How can a nanobody cover a largely helical surface where greasy side chains lie beside lysines and aspartates? It has to bury hydrocarbon without stranding a charge. The target here is a bacterial Gcp-like domain-containing protein. All structures and binding effects below are model predictions, and experiments might show something different.

Target sequence: MIITIDSRIRDSVIVELKDSEKTILKKVGSDPVDLVKALLTESKLKLSNIEKVELVNLPGSFTGLKIGASAVNTLNLVLGNIKSSNDLVFPNYGSEPNITPLQKLPSS

Starting nanobody: QVQLVESGGGLVQAGGSLRLSCAASGSSVRDNVMGWYRQAPGKQRELVAAIGSNGFILYADSVKGRFTLSRDNAKNTVYLQMNSLKPEDTAVYYCNVYDNSFYWGQGTQVTVSS

Computed backbone of the complex, before any changes:
């Protein structure tokens, strides 16, 4: 089983428990950690029953994706899935900011 | 029973420093992932820093290089050293642990004046 976090809409986080692509349970709210807690309590699972946590990493709110990515990384750290910075999830903004040394500034 | 008690918050001028402490009981800081989160009024609670049982430390980009998370296993306590504080760091800071469930402390207020 996996947990997915969709935080593409600011202040509207969707957390889903999935088994083989099938959604078993869904929670919506503002705090990813509390939503995961509520989801595990209702499903009578512990985080140790979860293989990994995944971010719905599609374009959306910059703030929302940052909140979701941080939550995903922290939860996977709890699961023992994070050994180095190479295991971290970073927000996907659709395209990289156009960063040049002289003429353009990165998007924020 | 798992209990987390934060301390060390207060009022400080921009550029100043504070050290937050989170004393744990009923859970081991060595064996479990400990984290610091913060929440400003009207905003989502956000990760500040977390430390894994393997010693890996995750920092939010906004605090990287300014804040240092550490633990003292003998005192069963985690610390957040906050340097170069900015007004945008103003929030209630919460300690968190996962030990068969999620547990939060009561929070400690940090106020950074300009």
């Amino acid at each position: 089983m996996i947990i997915t976090i969709d935080s593409r809409i600011r202040d509207s986080v969707i957390v889903e428990l999935k088994d083989s692509e099938k959604t078993i349970l869904k929670k919506v709210g503002s705090d990813p950690v509390d939503l995961v807690k509520a989801l595990l309590t209702e499903s009578k699972l512990k985080l140790s029953n979860i293989e990994k946590v995944e971010l719905v990493n599609l374009p959306g709110s910059f703030t929302g994706l940052k909140i979701g990515a941080s939550a995903v990384n922290t939860l996977n750290l709890v699961l023992g899935n994070i050994k180095s910075s190479n295991d971290l999830v970073f927000p996907n903004y659709g395209s990289e900011p156009n960063i040049t040394p002289l003429q353009k500034l990165p998007s924020s | 029973q798992v209990q987390l008690v934060e301390s060390g918050g207060g009022l400080v001028q921009a550029g100043g420093s504070l050290r937050l402490s989170c004393a744990a009981s009923g859970s081991s800081v060595r064996d479990n992932v400990m984290g610091w989160y913060r929440q400003a009024p009207g905003k989502q609670r956000e990760l500040v820093a977390a430390i894994g049982s393997n010693g890996f430390i995750l920092y939010a980009d906004s605090v990287k290089g300014r804040f240092t998370l550490s633990r003292d296993n003998a005192k069963n306590t985690v610390y957040l050293q906050m340097n170069s504080l900015k007004p945008e760091d103003t929030a209630v800071y919460y300690c968190n642990v996962y030990d068969n469930s999620f547990y939060w402390g009561q929070g400690t207020q940090v106020t950074v004046s300009s």

Numbering runs sequentially along each chain, without an antibody scheme. Each step edits the best design so far, called the reference.

## Step 1: positions 98 and 100

What do Y98->R and N100->Y do in CDR3? Predicted binding is much weaker. The binder's Y98 packs against target L47 and V78 and hydrogen-bonds to the L47 backbone, while N100 only grazes target K46. The variant has no reliable pose. Arginine may suit that greasy patch poorly, but the two edits cannot be separated.

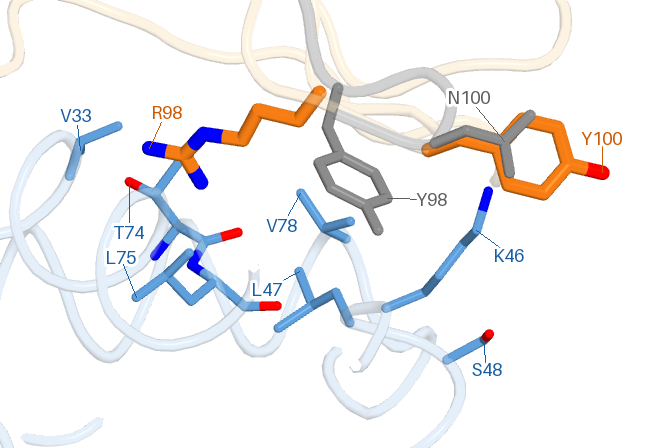
Y98->R and N100->Y overlaid on the earlier pose near target K46, L47 and V78, with old side chains gray, new ones orange and target residues blue. In every panel, a dashed line is a polar contact in that particular model; the text follows the consensus of the predictions, so the two can differ.

## Step 2: position 98

How does Y98->S fare alone? It ranks far lower, and the model cannot place it confidently. Serine keeps a hydroxyl but lacks the ring's reach and surface, which suggests that target L47 and V78 need a large partner.

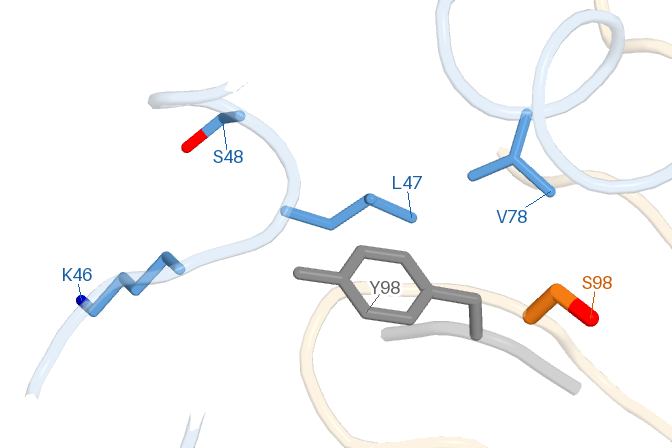
Y98->S near target L47 and V78.

## Step 3: positions 58 and 101

What follows from L58->E in CDR2 with S101->Q in CDR3? The pair badly underperforms in silico, leaving no dependable pose. The binder's L58 rests on target N73, T74 and L88, whereas S101 just brushes target K37. Burying a carboxylate in place of leucine is a plausible cost, though neither edit is isolated.

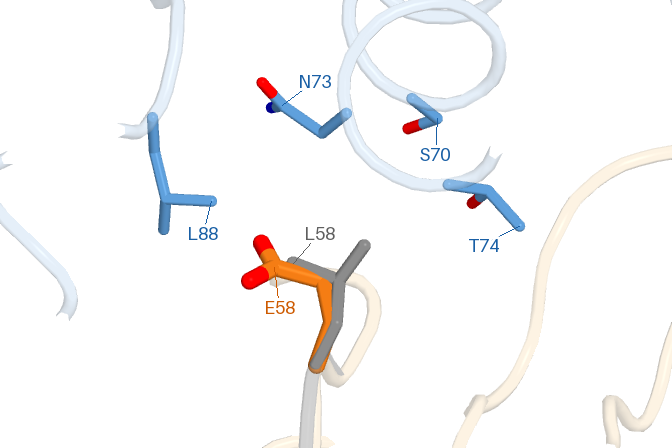
L58->E overlaid on the earlier pose near target N73, T74 and L88.

## Step 4: position 52

What does G52->R do in CDR2? The variant is expected to be a much weaker binder. Glycine lies at the edge of contact with target L77, and with arginine no convincing complex emerges. There may be too little room for a long, charged side chain.

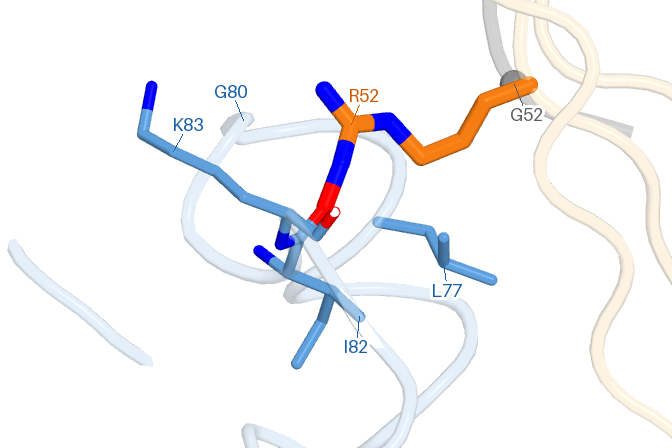
G52->R near target L77 and I82.

## Step 5: positions 100 and 102

How do N100->Q and F102->L fare in CDR3? They rank far lower, with an uncertain pose. The binder's F102 packs against target V33, K37, L47 and L75, and its backbone hydrogen-bonds to K37. Leucine changes that shape while glutamine lengthens the side chain near target K46, and either could be responsible.

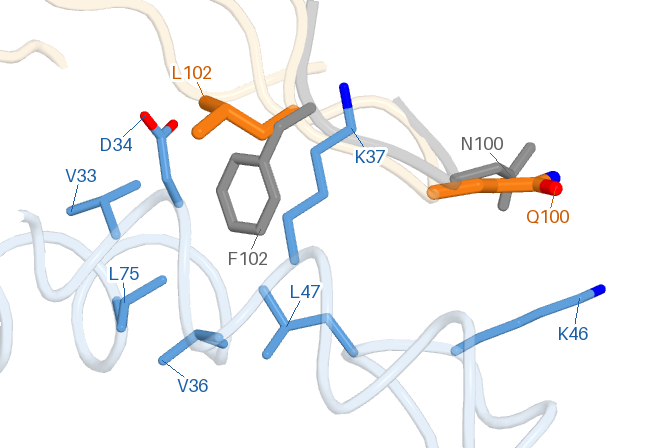
F102->L and N100->Q near target V33, K37, K46 and L47.

## Step 6: position 102

What does F102->P do alone? It outperforms the reference in silico and is carried forward. Proline keeps the packing on target V33 and K37 and the backbone hydrogen bond to K37, but gives up L47 and L75. The binder's Y98 loses its hydrogen bond and gains packing on target V33, T74 and L75. Proline may stiffen the loop while leaving space for the tyrosine to settle.

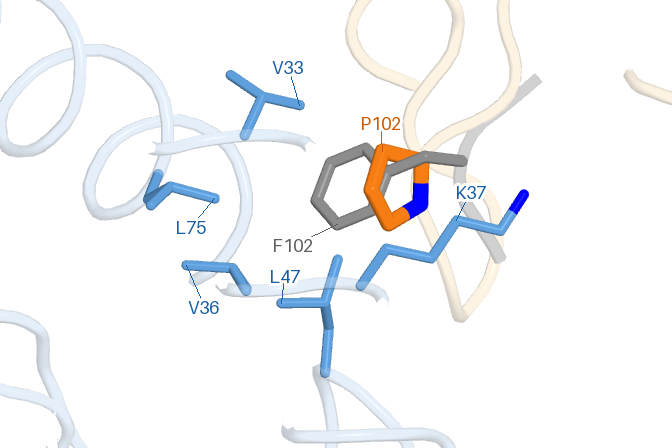
F102->P near target V33, K37, L47 and L75.

## Step 7: position 56

What comes of F56->Y in CDR2? Predicted binding is far weaker. Phenylalanine nestles among target residues including L77, I82 and S84. With tyrosine, the nanobody adopts another pose and the ring lies against target D11. The original site probably accommodates the extra hydroxyl poorly.

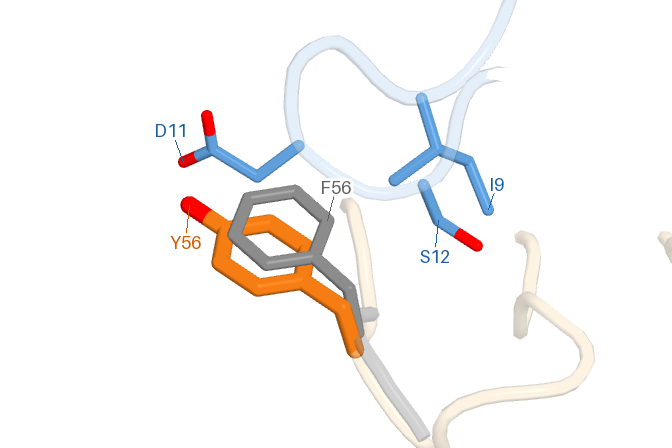
F56->Y near target D11, with the old binder laid onto the new pose.

## Step 8: position 33

How does V33->P fare in CDR1? It underperforms by a wide margin in silico and yields no trustworthy pose. The binder's valine packs against target L77 and V78. Proline is also nonpolar, but it restricts the backbone and removes an amide hydrogen, which may distort this contact.

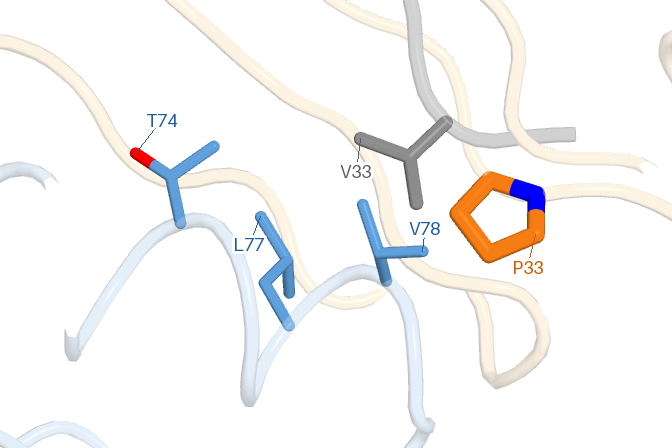
Binder edit V33->P near target L77 and V78.

## Step 9: positions 52 and 56

What happens with G52->S and F56->I in CDR2? The design ranks much lower. Both positions leave target L77 as the nanobody docks differently: S52 hydrogen-bonds to target S12, and I56 packs on I9, D11 and S12. Added bulk at 52 or loss of the flat ring at 56 could disfavor the original fit.

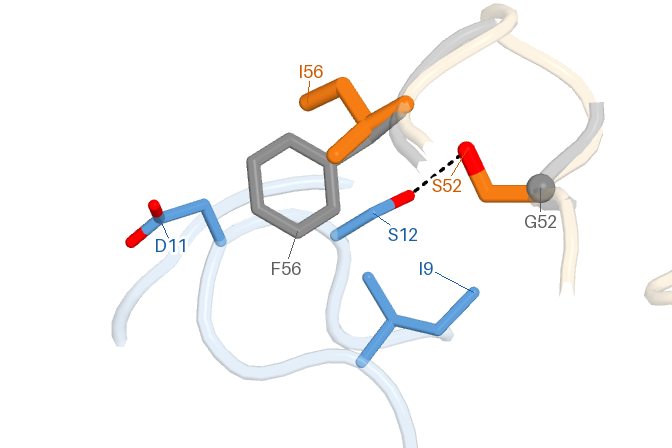
G52->S and F56->I near target I9, D11 and S12, with the old binder laid onto the new pose.

## Step 10: positions 100 and 101

What do N100->D and S101->Y bring to CDR3? Predicted binding is stronger, and this design becomes the reference. Aspartate retains the asparagine's packing on target K46 and its backbone hydrogen bond with target L47, and adds a salt bridge to K46. Where serine only skimmed the surface, tyrosine packs on target K37, L40 and K46 and hydrogen-bonds to the L45 backbone. Lysine offers both a charged tip and a hydrocarbon stem, so both edits may contribute.

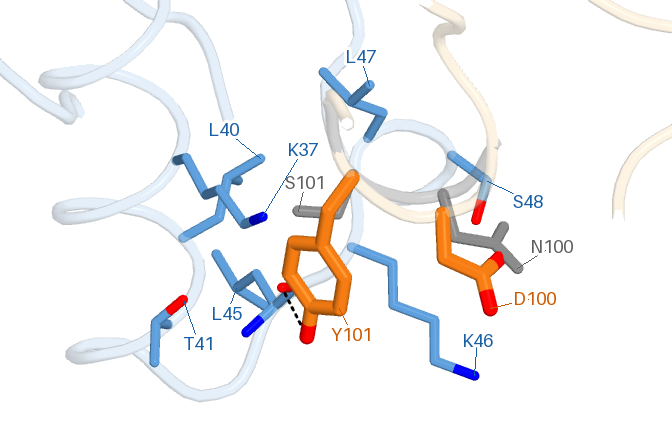
N100->D and S101->Y near target K37, L40, L45 and K46.

## Step 11: positions 54 and 99

How do N54->E in CDR2 and D99->E in CDR3 fare? The variant is expected to be a weaker binder. N54 hydrogen-bonds to the backbone of target I82, while glutamate finds no lasting contact, perhaps because it cannot donate a hydrogen bond. Position 99 grazes target L47 either way, and the binder's Y101 loses its packing on target K46. Neither edit is tested alone.

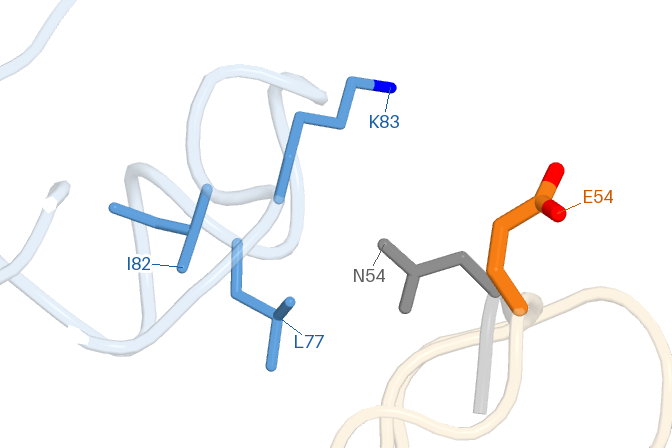
N54->E near target I82 and K83.

## Step 12: position 100

What does D100->G do in CDR3? It ranks far below the reference. The pose changes, and the contacts with target K46 and L47 give way to a backbone hydrogen bond with target K18. Glycine removes the charge and probably loosens the loop too.

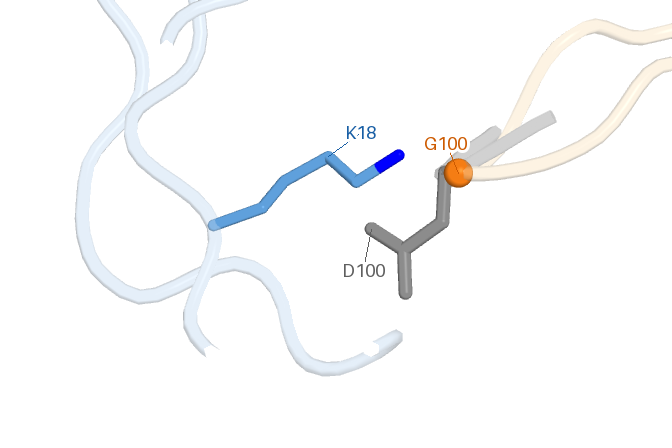
D100->G near target K18, with the old binder laid onto the new pose.

## Step 13: position 100

And what about D100->M? Predicted binding is much weaker. Methionine still packs on target K46, but both the salt bridge and the backbone hydrogen bond with target L47 disappear. Asparagine holds that backbone bond without a charge, so a short polar side chain may help shape the loop.

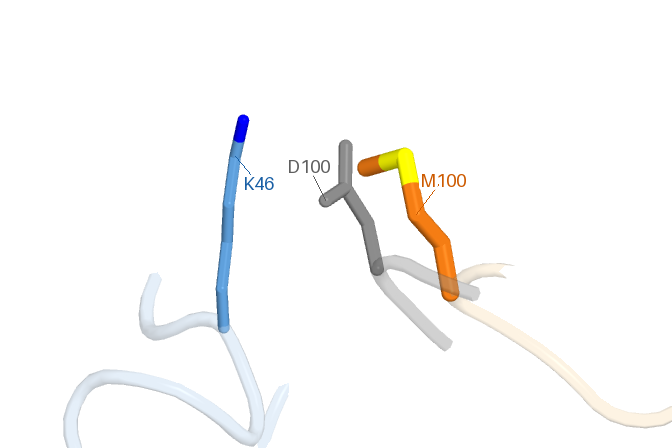
D100->M beside target K46.

## Step 14: position 54

What follows from N54->G in CDR2? It strongly underperforms in silico, with no well-defined pose. Glycine lacks the amide that bonds to the backbone of target I82. Since the E54 variant also loses this bond yet suffers less, added loop flexibility may contribute here.

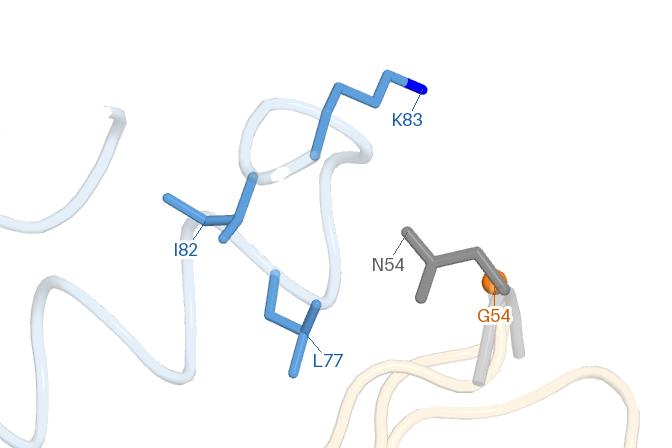
N54->G overlaid on the earlier pose near target I82 and K83.

## Step 15: positions 96 and 103

How do N96->R and Y103->E fare in CDR3? Together they rank much lower. Both original residues are marginal to the interface. R96 now packs on target V33 and forms salt bridges with D31 and D34, and E103 pairs with target K37. The binder's Y101 gains packing on target L45, but framework R45 loses its own bridges to D31 and D34, and Y98 slips off target L47. The new charges appear to displace existing interactions.

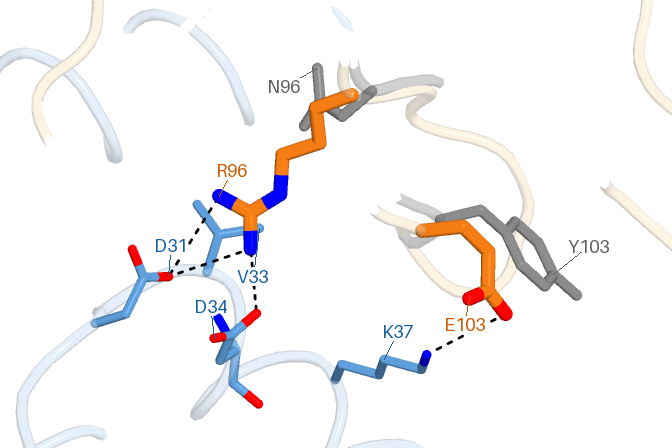
N96->R and Y103->E near target D31, V33, D34 and K37.

## Step 16: positions 100 and 101

What do D100->G and Y101->R do in CDR3? The variant is expected to be a far weaker binder. The contacts around target K37, L40 and K46 vanish in a different pose, where G100 brushes target K18 and R101 has no consistent partner. Arginine might be repelled by the lysines, but D100->G alone already causes a large drop.

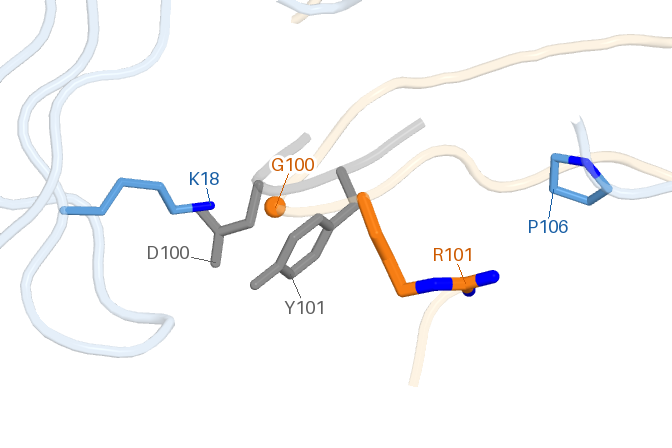
D100->G and Y101->R near target K18 and P106, with the old binder laid onto the new pose.

## What the target wants

The best design comes from step 10 and carries N100->D, S101->Y and F102->P. It ranks higher than the start and has a confidently predicted interface.

Final nanobody: QVQLVESGGGLVQAGGSLRLSCAASGSSVRDNVMGWYRQAPGKQRELVAAIGSNGFILYADSVKGRFTLSRDNAKNTVYLQMNSLKPEDTAVYYCNVYDDYPYWGQGTQVTVSS

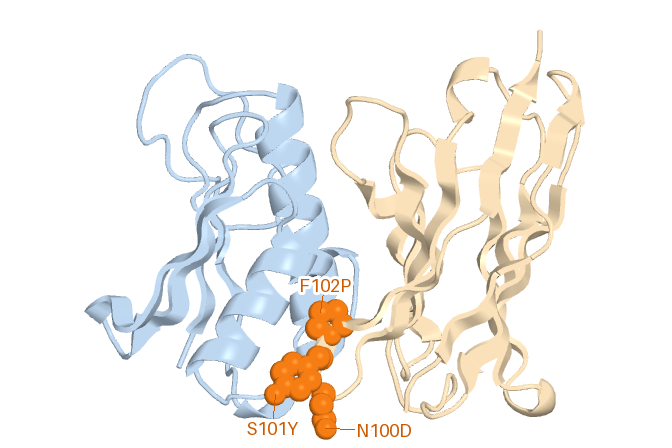
The whole final complex, with the target pale blue, the binder pale orange and side chains that differ from the start as orange spheres.

In CDR3, the predictions favor a large aromatic at 98 against target L47, L75 and V78, and a compact proline at 102. They also favor a short acid at 100 beside target K46, together with tyrosine at 101 along the lysine stems.

Elsewhere on the binder, they favor keeping the nonpolar V33, F56 and L58 over the patch around target T74 and L77, a hydrogen-bond donor at 54, and glycine at 52. Framework Y37, Q44, R45, L47 and W104 also carry contacts, though none is edited.

The predictions argue against a hydroxyl on the ring at 56, proline at 33, glycine at 54 or 100, and methionine at 100. Less certainly, they discourage charges facing greasy patches and new salt bridges that compete with the binder's R45 for target D31 and D34.